# Side-chain changes in a nanobody against an actinomycete ABM domain

## The covered surface

The nanobody covered a surface of an ABM domain-containing protein from Actinomycetes where β-strands lie beside helices, exposing hydrophobic side chains bordered by charged ones.

Target sequence: MITVLARLTSRPGEHESLLAVLTAYADHVKTERGTVVFQLFTEPESPRTVVAFEVYADQEALDEHSRSQQRVELGRHLEELVESASLSWLEPLAGHGLPITSPR

Starting nanobody: QVQLVESVGGLVQPGDSLRLSCAASGPNFPIYAMAWFRQVPGKEREFVSHIKEDGSTEYADSVEGRFTISRDSAKRTVYLQMNTLAPEDTAAYYCAATFFFFGFVTRPNRYQSWGQGTLVTVSS

Computed backbone of the complex, before any changes:
Amino acid sequence: MITVLARLTSRPGEHESLLAVLTAYADHVKTERGTVVFQLFTEPESPRTVVAFEVYADQEALDEHSRSQQRVELGRHLEELVESASLSWLEPLAGHGLPITSPR
Amino acid sequence: QVQLVESVGGLVQPGDSLRLSCAASGPNFPIYAMAWFRQVPGKEREFVSHIKEDGSTEYADSVEGRFTISRDSAKRTVYLQMNTLAPEDTAAYYCAATFFFFGFVTRPNRYQSWGQGTLVTVSS
């Protein structure tokens, strides 16, 4: 499984637009077979930032997600709305409530 | 993490050529663009060149015609061919990668992955 944490910070004045675009995109993601988790969060101390926690079943699933028409359209919106972004790859360690764990 | 490793730079004479490479390793997340930046101590990182996923390129005015950016067919290694080097090209050169579509990929804050930097010195 491929686990990614993305942080997207909107340009000043664009935070409501960023939330709307990402929320609509998250509804589409429900139809992606290989996307195991796609969860959005806001940060109270950083109101212009949206955090996305993403889990893909394998490389093929990630490639399909990245090439989808909806992802390409999202990217065009993000060019106008986002001031900065970061991406972190995570290795599963342990947990409860998510279908992602690393065997020992 | 996607990690970027630059080739060893060097000390060269004015008018010499040097080729830098930068290889991405780790997760195979699609890379929208790879770029080179450079920094002289006490100054901000300066855009040098980028290459996008569709093969399109852009160069800073100061290097256009002398430097050429390219990448391999796997799209995870980028090269910078630097010709006709001059003392003002002396800097630490950094490779960078972005995983997001941004309209302004000439700014450092558009890039999520960075190399450690490699020093290029052109003697005066």

Residues are numbered sequentially along each chain, not by an antibody scheme. All structures and outcomes here were predicted by modelling, and none has been checked by experiment.

Initially, the nanobody's N-terminus and CDR1 loop lay over target Gln59, Leu62, Leu87 and Trp89. Its CDR3 loop spread four consecutive phenylalanines, Phe99 to Phe102, from the strands to target Gly75 and Val82. Each mutant was built from and compared with the template, meaning the best design up to that point.

## CDR1 and the aromatic stretch of CDR3

P30S with F100I was predicted to impair binding. In the template, binder Pro30 rested on target Leu62, and binder Phe100 on Ala6, Leu8, Ala85 and Leu87. The mutant could not be placed reliably, leaving the effect of each change unresolved.

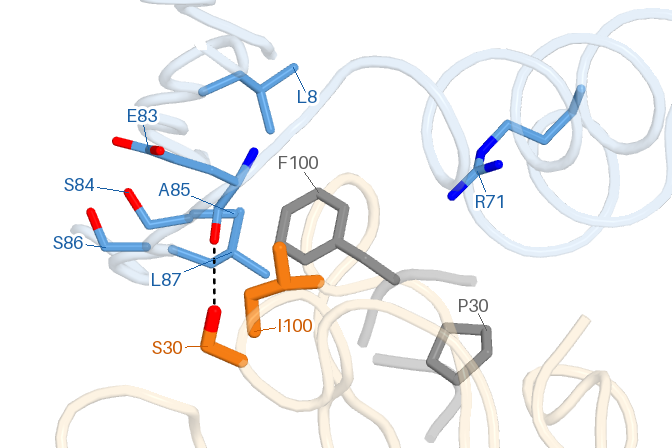
F100I and P30S near target Leu8, Ala85 and Leu87, with old side chains gray, new ones orange and target residues blue. These views use one predicted model apiece and draw its polar contacts as dashes; the text counts only contacts that most of the models share.

The combination of P27M, P30M and F101H was predicted to be deleterious. The original residues had touched target Trp89, Leu62 and Gly75, respectively. Removing two prolines may have loosened CDR1, although the modelled complex was too uncertain to show this.

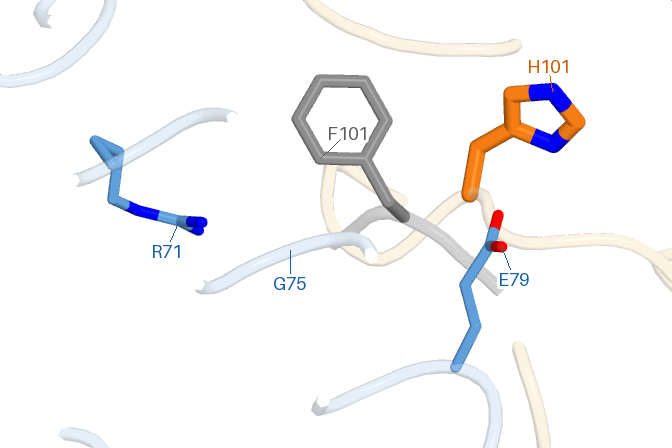
F101H, overlaid on the template's pose, near target Arg71, Gly75 and Glu79.

F104Q with N109Y, further along CDR3, was also predicted to impair binding. Binder Phe104 had no persistent partner, and binder Asn109 only grazed target Glu83 and Ser84. These sparse contacts did not explain why no dependable binding mode emerged.

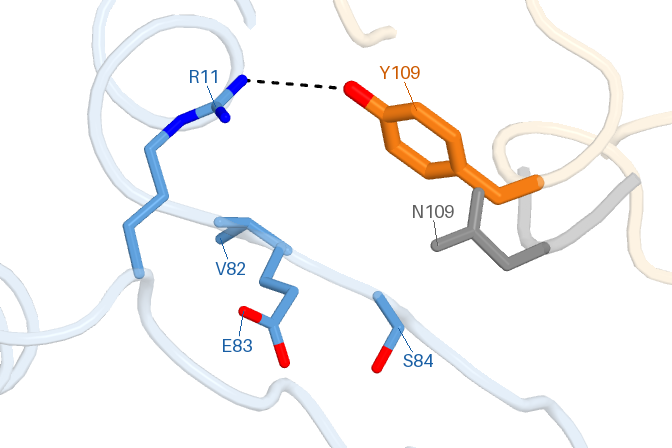
N109Y near target Arg11, Val82, Glu83 and Ser84.

Together, P30G, F102V and R110F were predicted to be deleterious. Binder Pro30 and Phe102 had packed against target Leu62 and Val82, and binder Arg110 had hydrogen-bonded to the Val82 backbone. The mutant removed a like-charge pairing with target Arg11, but its position on the target was uncertain.

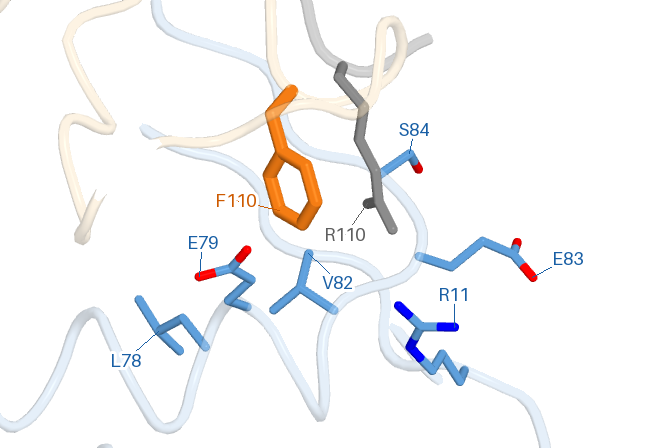
R110F near target Arg11, Glu79 and Val82.

P30Y with F102E was predicted to impair binding. It replaced the binder residues covering target Leu62 and Val82 and yielded no trustworthy complex. A carboxylate would plausibly suit the hydrophobic Val82 poorly, especially near target Glu79. The starting design remained the template.

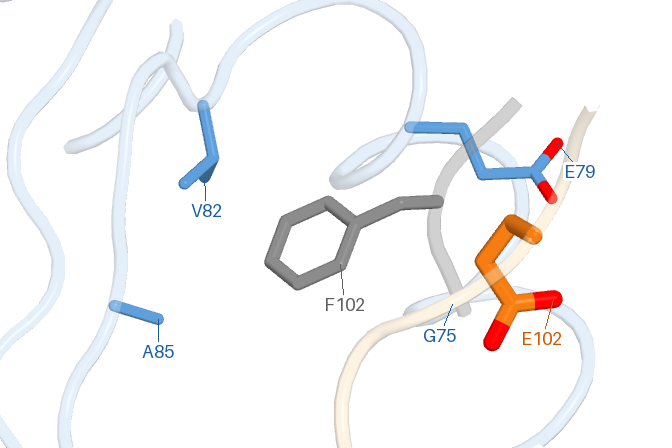
F102E, overlaid on the template's pose, near target Glu79, Val82 and Ala85.

## The strand floor and the adjoining helix

F100L alone was predicted to improve binding and became the template. The leucine kept target Ala85 and Leu87, gave up Ala6 and Leu8, and formed a backbone hydrogen bond to Arg71. Binder Phe101 gained target Leu78 and Val82, and binder Phe102 gained Val72, while binder Gln1 stopped packing on Trp89. The smaller side chain may have let this version of CDR3 settle against the helix.

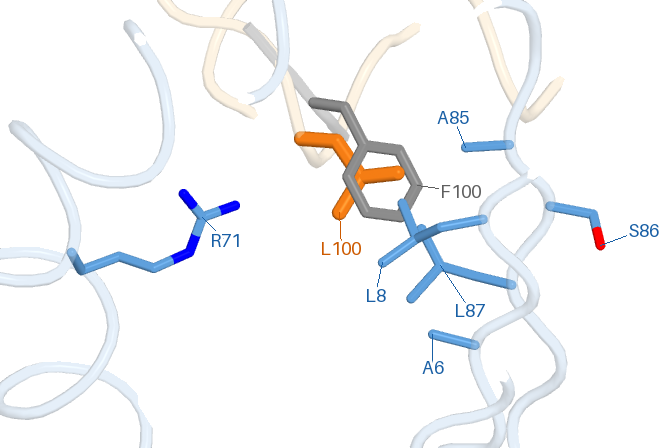
F100L among target Ala6, Leu8, Arg71, Ala85 and Leu87.

The next mutant combined L100F, G103E and F104R and was predicted to be beneficial. Binder Phe100 again reached target Ala6 and Leu8, and also touched Ser86. Binder Glu103 formed a salt bridge with target Arg76, and the backbone of binder Arg104 hydrogen-bonded to Glu79. Binder Arg110 gained a salt bridge to Glu79, and Phe102 took over target Leu78 and Val82 from Phe101. Better charge matching probably contributed, though the changes were not separated. All three were retained.

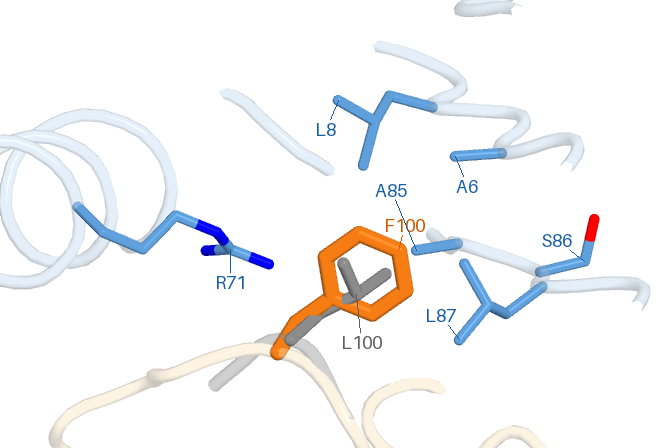
L100F among target Ala6, Leu8, Ala85, Ser86 and Leu87.

E58K, in CDR2, was predicted to be neutral and was not adopted. Neither residue engaged the target consistently, as would fit a charge reversal outside the interface, although binder Phe100 lost contact with target Ala6.

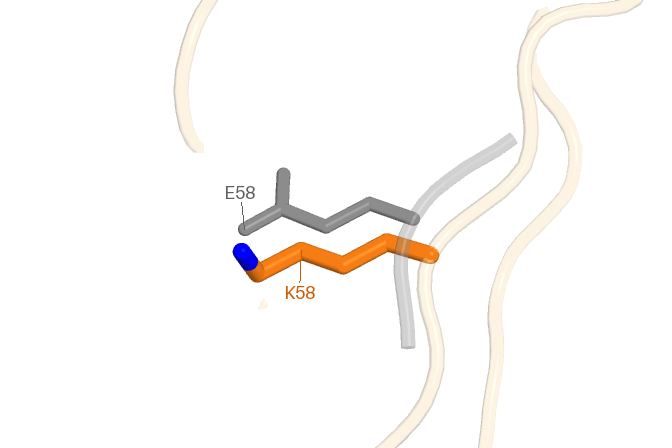
E58K, with no target residue near enough to draw.

F100L paired with Q112F was predicted to be strongly deleterious. Binder Leu100 now only brushed target Leu8, Arg71 and Leu78, while Phe112 added target Leu87 to the glutamine's partners, Ala85 and Ser86. Binder Phe102 lost target Val82, and Arg110 lost its salt bridge to Glu79. Since leucine had been favored earlier, either its fit depended on the surrounding loop or Phe112 disturbed it.

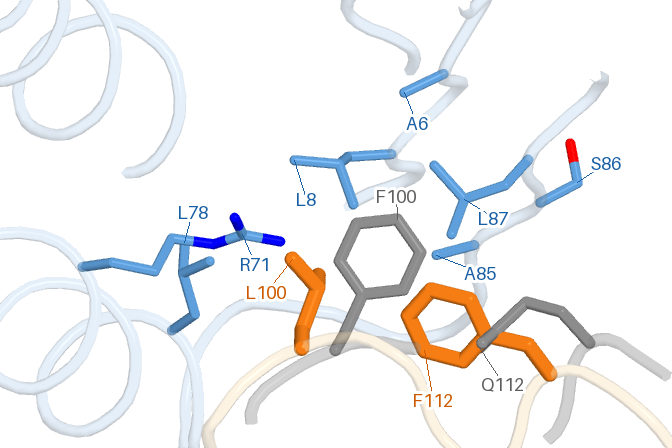
F100L and Q112F near target Leu8, Ala85, Ser86 and Leu87.

## The Leu87–Trp89 patch and the helix face

F29L with F101G was predicted to improve binding, and both changes entered the template. Binder Leu29 kept target Leu87 and Trp89 but no longer reached Val4 or Leu62. Binder Gly101 scarcely met target Arg71 and Gly75, whereas the phenylalanine had packed on Val72 and Gly75. Contacts alone did not explain the gain; relief of crowding was one possibility.

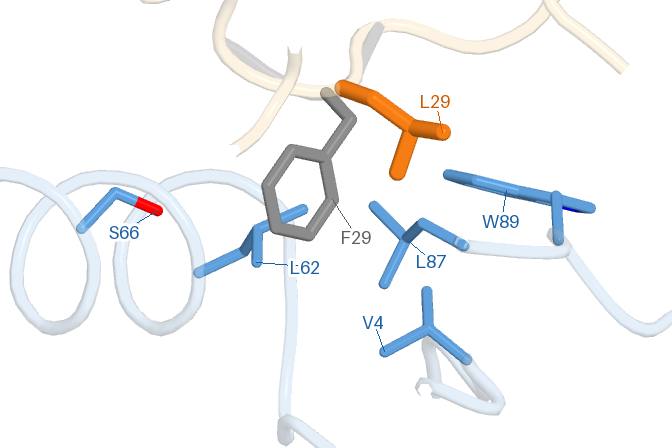
F29L near target Val4, Leu62, Leu87 and Trp89.

Adding E58K, G101P and V105P was predicted to be beneficial, and all three were carried forward. Binder Pro101 packed on target Arg71 and Gly75, and binder Tyr32 gained a hydrogen bond to Arg71. Binder Pro105 just touched target Glu79, while Lys58 stayed clear of the interface. As E58K alone had been neutral, the prolines were the likelier contributors, perhaps by stiffening CDR3.

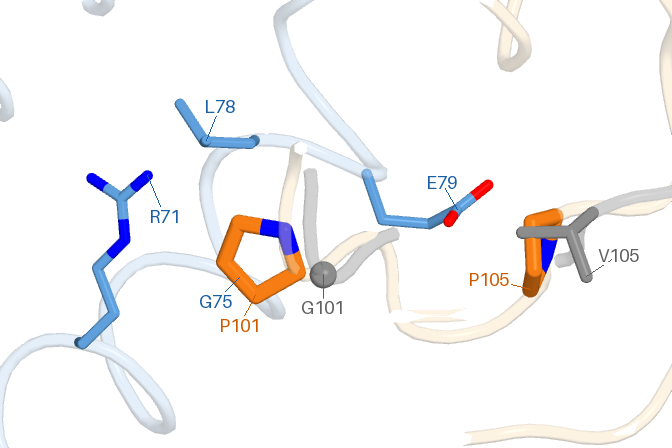
G101P and V105P near target Arg71, Gly75 and Glu79.

F99Y, F100H and N109F together were predicted to impair binding severely. Binder Phe99 had covered target Leu87, Phe100 the strand floor, and Asn109 had hydrogen-bonded to the Glu83 backbone. No credible pose was obtained. The more polar histidine may have suited the hydrophobic floor poorly, but this was not tested separately.

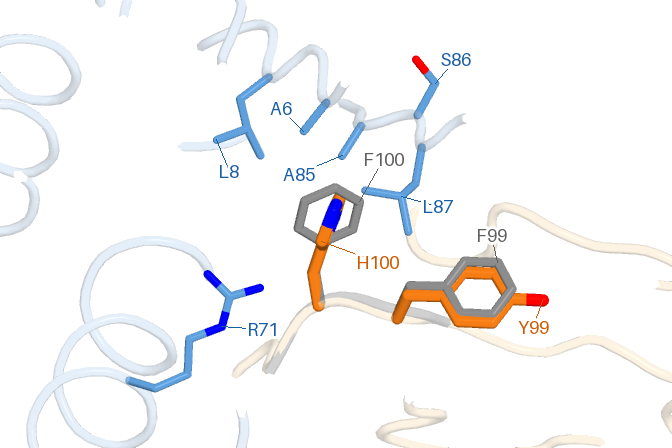
F100H and F99Y, overlaid on the template's pose, near target Leu8, Ala85 and Leu87.

For F99Y with P101R and E103F, the predicted effect was strongly deleterious. Binder Tyr99 kept target Leu87. Binder Arg101 hydrogen-bonded to the target Ser66 backbone and touched Val72, but brought a positive charge beside Arg71. Binder Phe103 lost the glutamate's contact with target Arg76, and Tyr32 lost its bonds to Ser66 and Arg71. Poorer charge matching along the helix was a plausible cause.

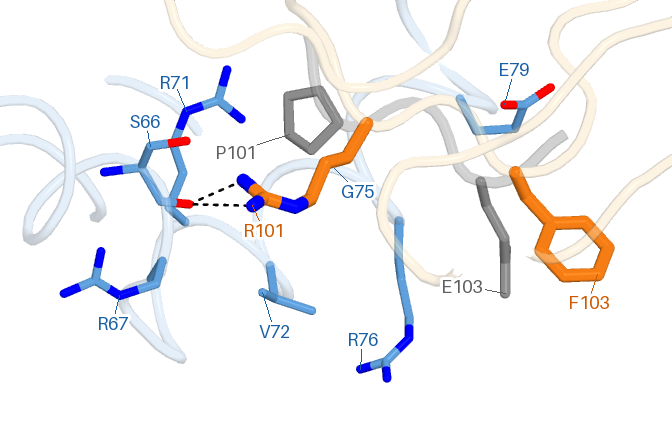
P101R and E103F near target Ser66, Arg71, Arg76 and Glu79.

## The Ser66–Arg71 rim and the CDR3 contacts

Y32S, in CDR1, was predicted to be neutral and left the template unchanged. The tyrosine had packed against and hydrogen-bonded to target Ser66 and Arg71, whereas serine hardly reached Arg71. The backbone of binder Phe99 bonded to Arg71 instead, possibly compensating. The tyrosine's contacts therefore appeared dispensable.

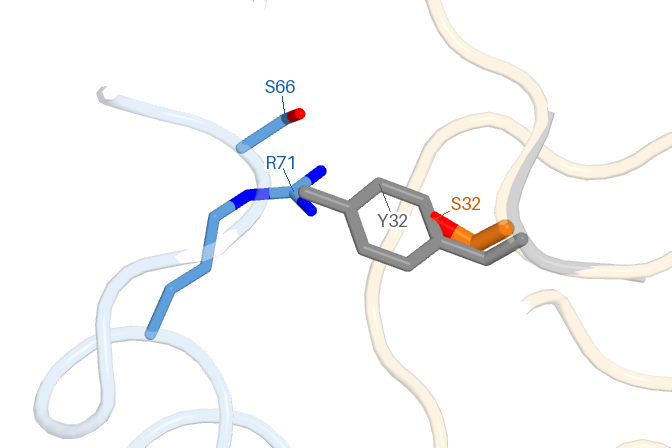
Y32S beside target Ser66 and Arg71.

The mutant carrying L29V, Y32F and F102Y was predicted to impair binding. Binder Val29 preserved contact with target Leu87 and Trp89, while Phe32 disengaged. Binder Tyr102 kept target Leu78 and Glu79 but lost Val82, and binder Glu103 and Arg104 stopped packing on Glu79. Given the tolerance of Y32S, looser CDR3 packing seemed a better explanation than the missing Tyr32 bonds.

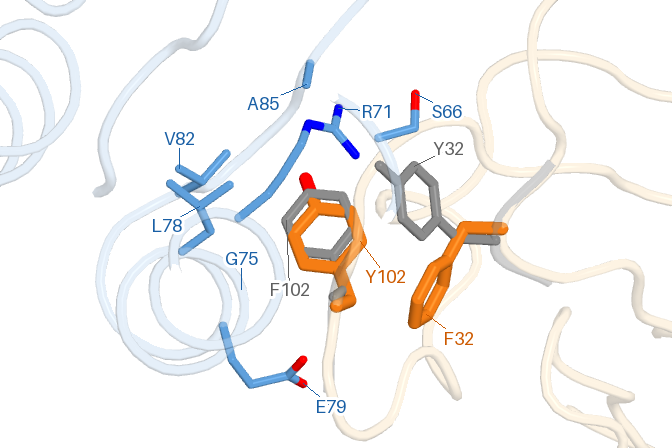
F102Y and Y32F near target Ser66, Arg71, Leu78, Glu79 and Val82.

P101F, E103G and R104F, which restored three starting residues, were predicted to be highly deleterious. Binder Phe101 exchanged target Arg71 for Val72, and Gly103 and Phe104 only skimmed Glu79. The backbone hydrogen bonds to Glu79 disappeared, as did the contact of binder Glu103 with target Arg76 and the salt bridge from Arg104 to Glu80. This supported a collective role for the three positions in holding the helix.

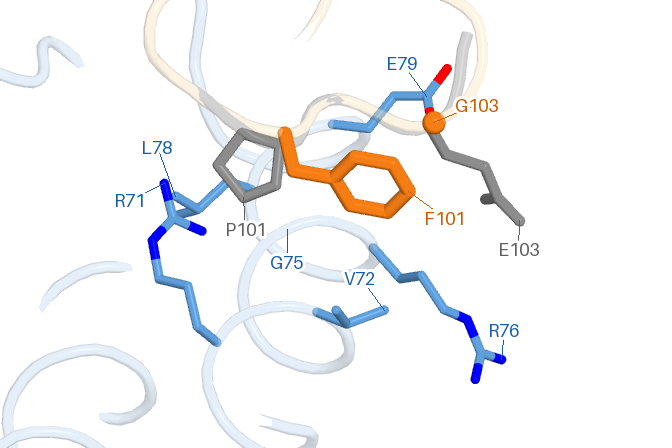
P101F and E103G near target Arg71, Gly75, Arg76 and Glu79.

Y32F with F100W was predicted to be deleterious. Binder Trp100 kept all the phenylalanine's partners and added target Arg71 and Leu78, and binder Glu53 gained a salt bridge to target Arg67. However, binder Phe32 again disengaged, Phe102 lost target Val82, and Glu103 stopped packing on Glu79. The larger ring may have displaced its neighbors.

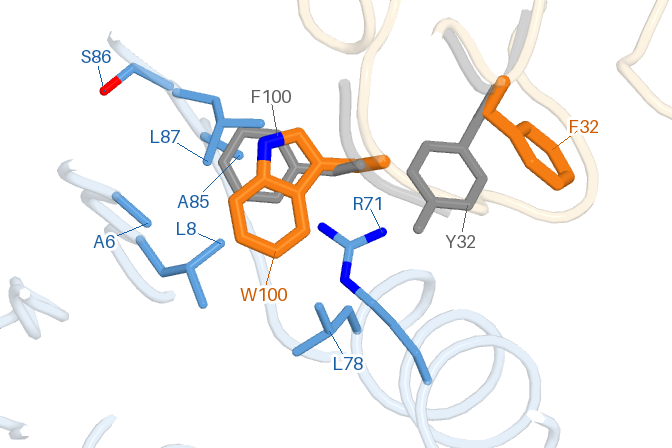
F100W and Y32F near target Leu8, Arg71, Leu78 and Leu87.

Combining P101D, R104P and R110A was predicted to impair binding greatly. It replaced the proline against target Arg71 and Gly75 and removed both arginines that had formed salt bridges with target Glu79 and Glu80. The complex could not be modelled with confidence, but a more negative loop would be expected to suit those glutamates poorly.

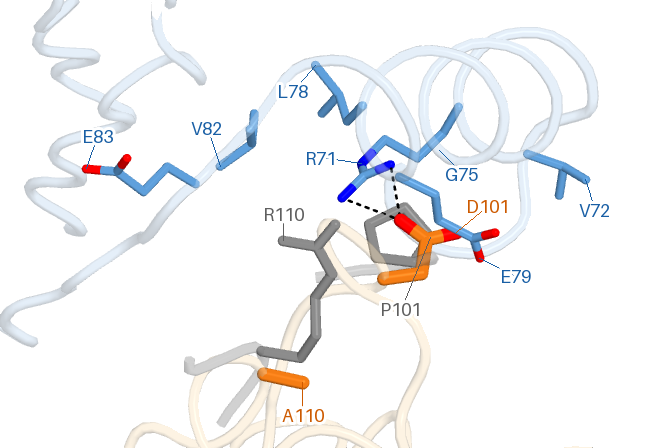
P101D and R110A near target Arg71, Gly75, Glu79 and Val82.

L29Y, Y32R and N109P were jointly predicted to be strongly deleterious. Binder Tyr29 added target Val4 and Leu62, and Pro109 traded the hydrogen bond to Glu83 for contacts with Ser84 and Ala85. Binder Arg32 kept the bond to target Ser66 but sat close to Arg71, while Phe102 lost Glu79 and Glu103 lost its packing on Arg76. Charge repulsion and a shifted CDR3 may have outweighed the added contacts.

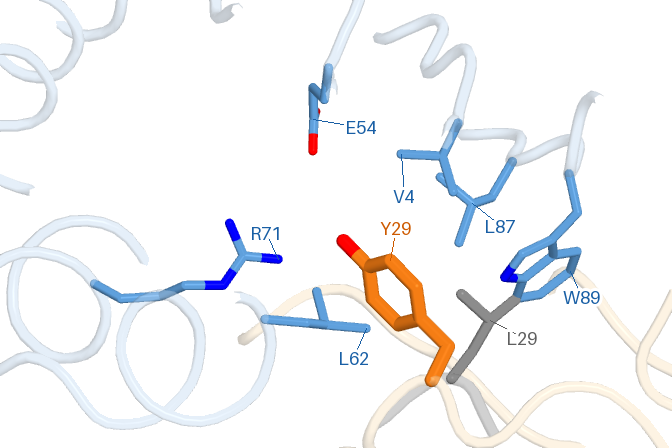
L29Y near target Val4, Leu62, Leu87 and Trp89.

## The final interface

The best design was the template established by E58K, G101P and V105P. It differed from the start by F29L, E58K, F101P, G103E, F104R and V105P, had a confidently modelled interface, and was predicted to bind far better.

Final nanobody: QVQLVESVGGLVQPGDSLRLSCAASGPNLPIYAMAWFRQVPGKEREFVSHIKEDGSTKYADSVEGRFTISRDSAKRTVYLQMNTLAPEDTAAYYCAATFFPFERPTRPNRYQSWGQGTLVTVSS

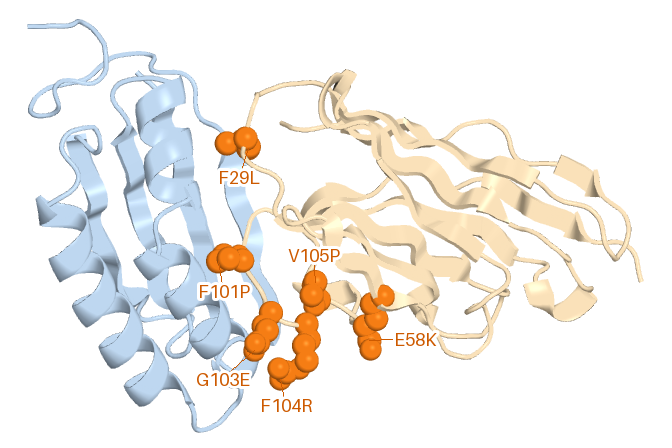
The final complex, with the target pale blue, the binder pale orange and side chains that differ from the start as orange spheres.

## What the target surface favored

The predictions favored hydrophobic cover on the strands. Binder Leu29 and Phe99 lay on target Leu87, with Leu29, Pro27 and Gln1 on Trp89. Phenylalanine at binder position 100 spanned target Ala6, Leu8 and Ala85 to Leu87, although leucine was preferred in the starting loop. Binder Phe102 covered target Leu78 and Val82.

Along the helix, they favored a compact residue at binder position 101, such as proline, against target Arg71 and Gly75. Beyond it they favored complementary charges: binder Glu103 near target Arg76, and Arg104 and Arg110 toward Glu80 and Glu79. Binder position 58 tolerated either charge, and position 32 tolerated serine.

The features to avoid were inferred from mutants with several changes, so they are less certain individually. They included arginine at binder position 32 or 101 beside target Arg71, histidine or tryptophan at 100, polar groups at 102, and removal of the charges at 103, 104 and 110. Extra contacts from larger side chains did not reliably improve predicted binding, particularly when CDR3 lost its hold on target Glu79 or Val82.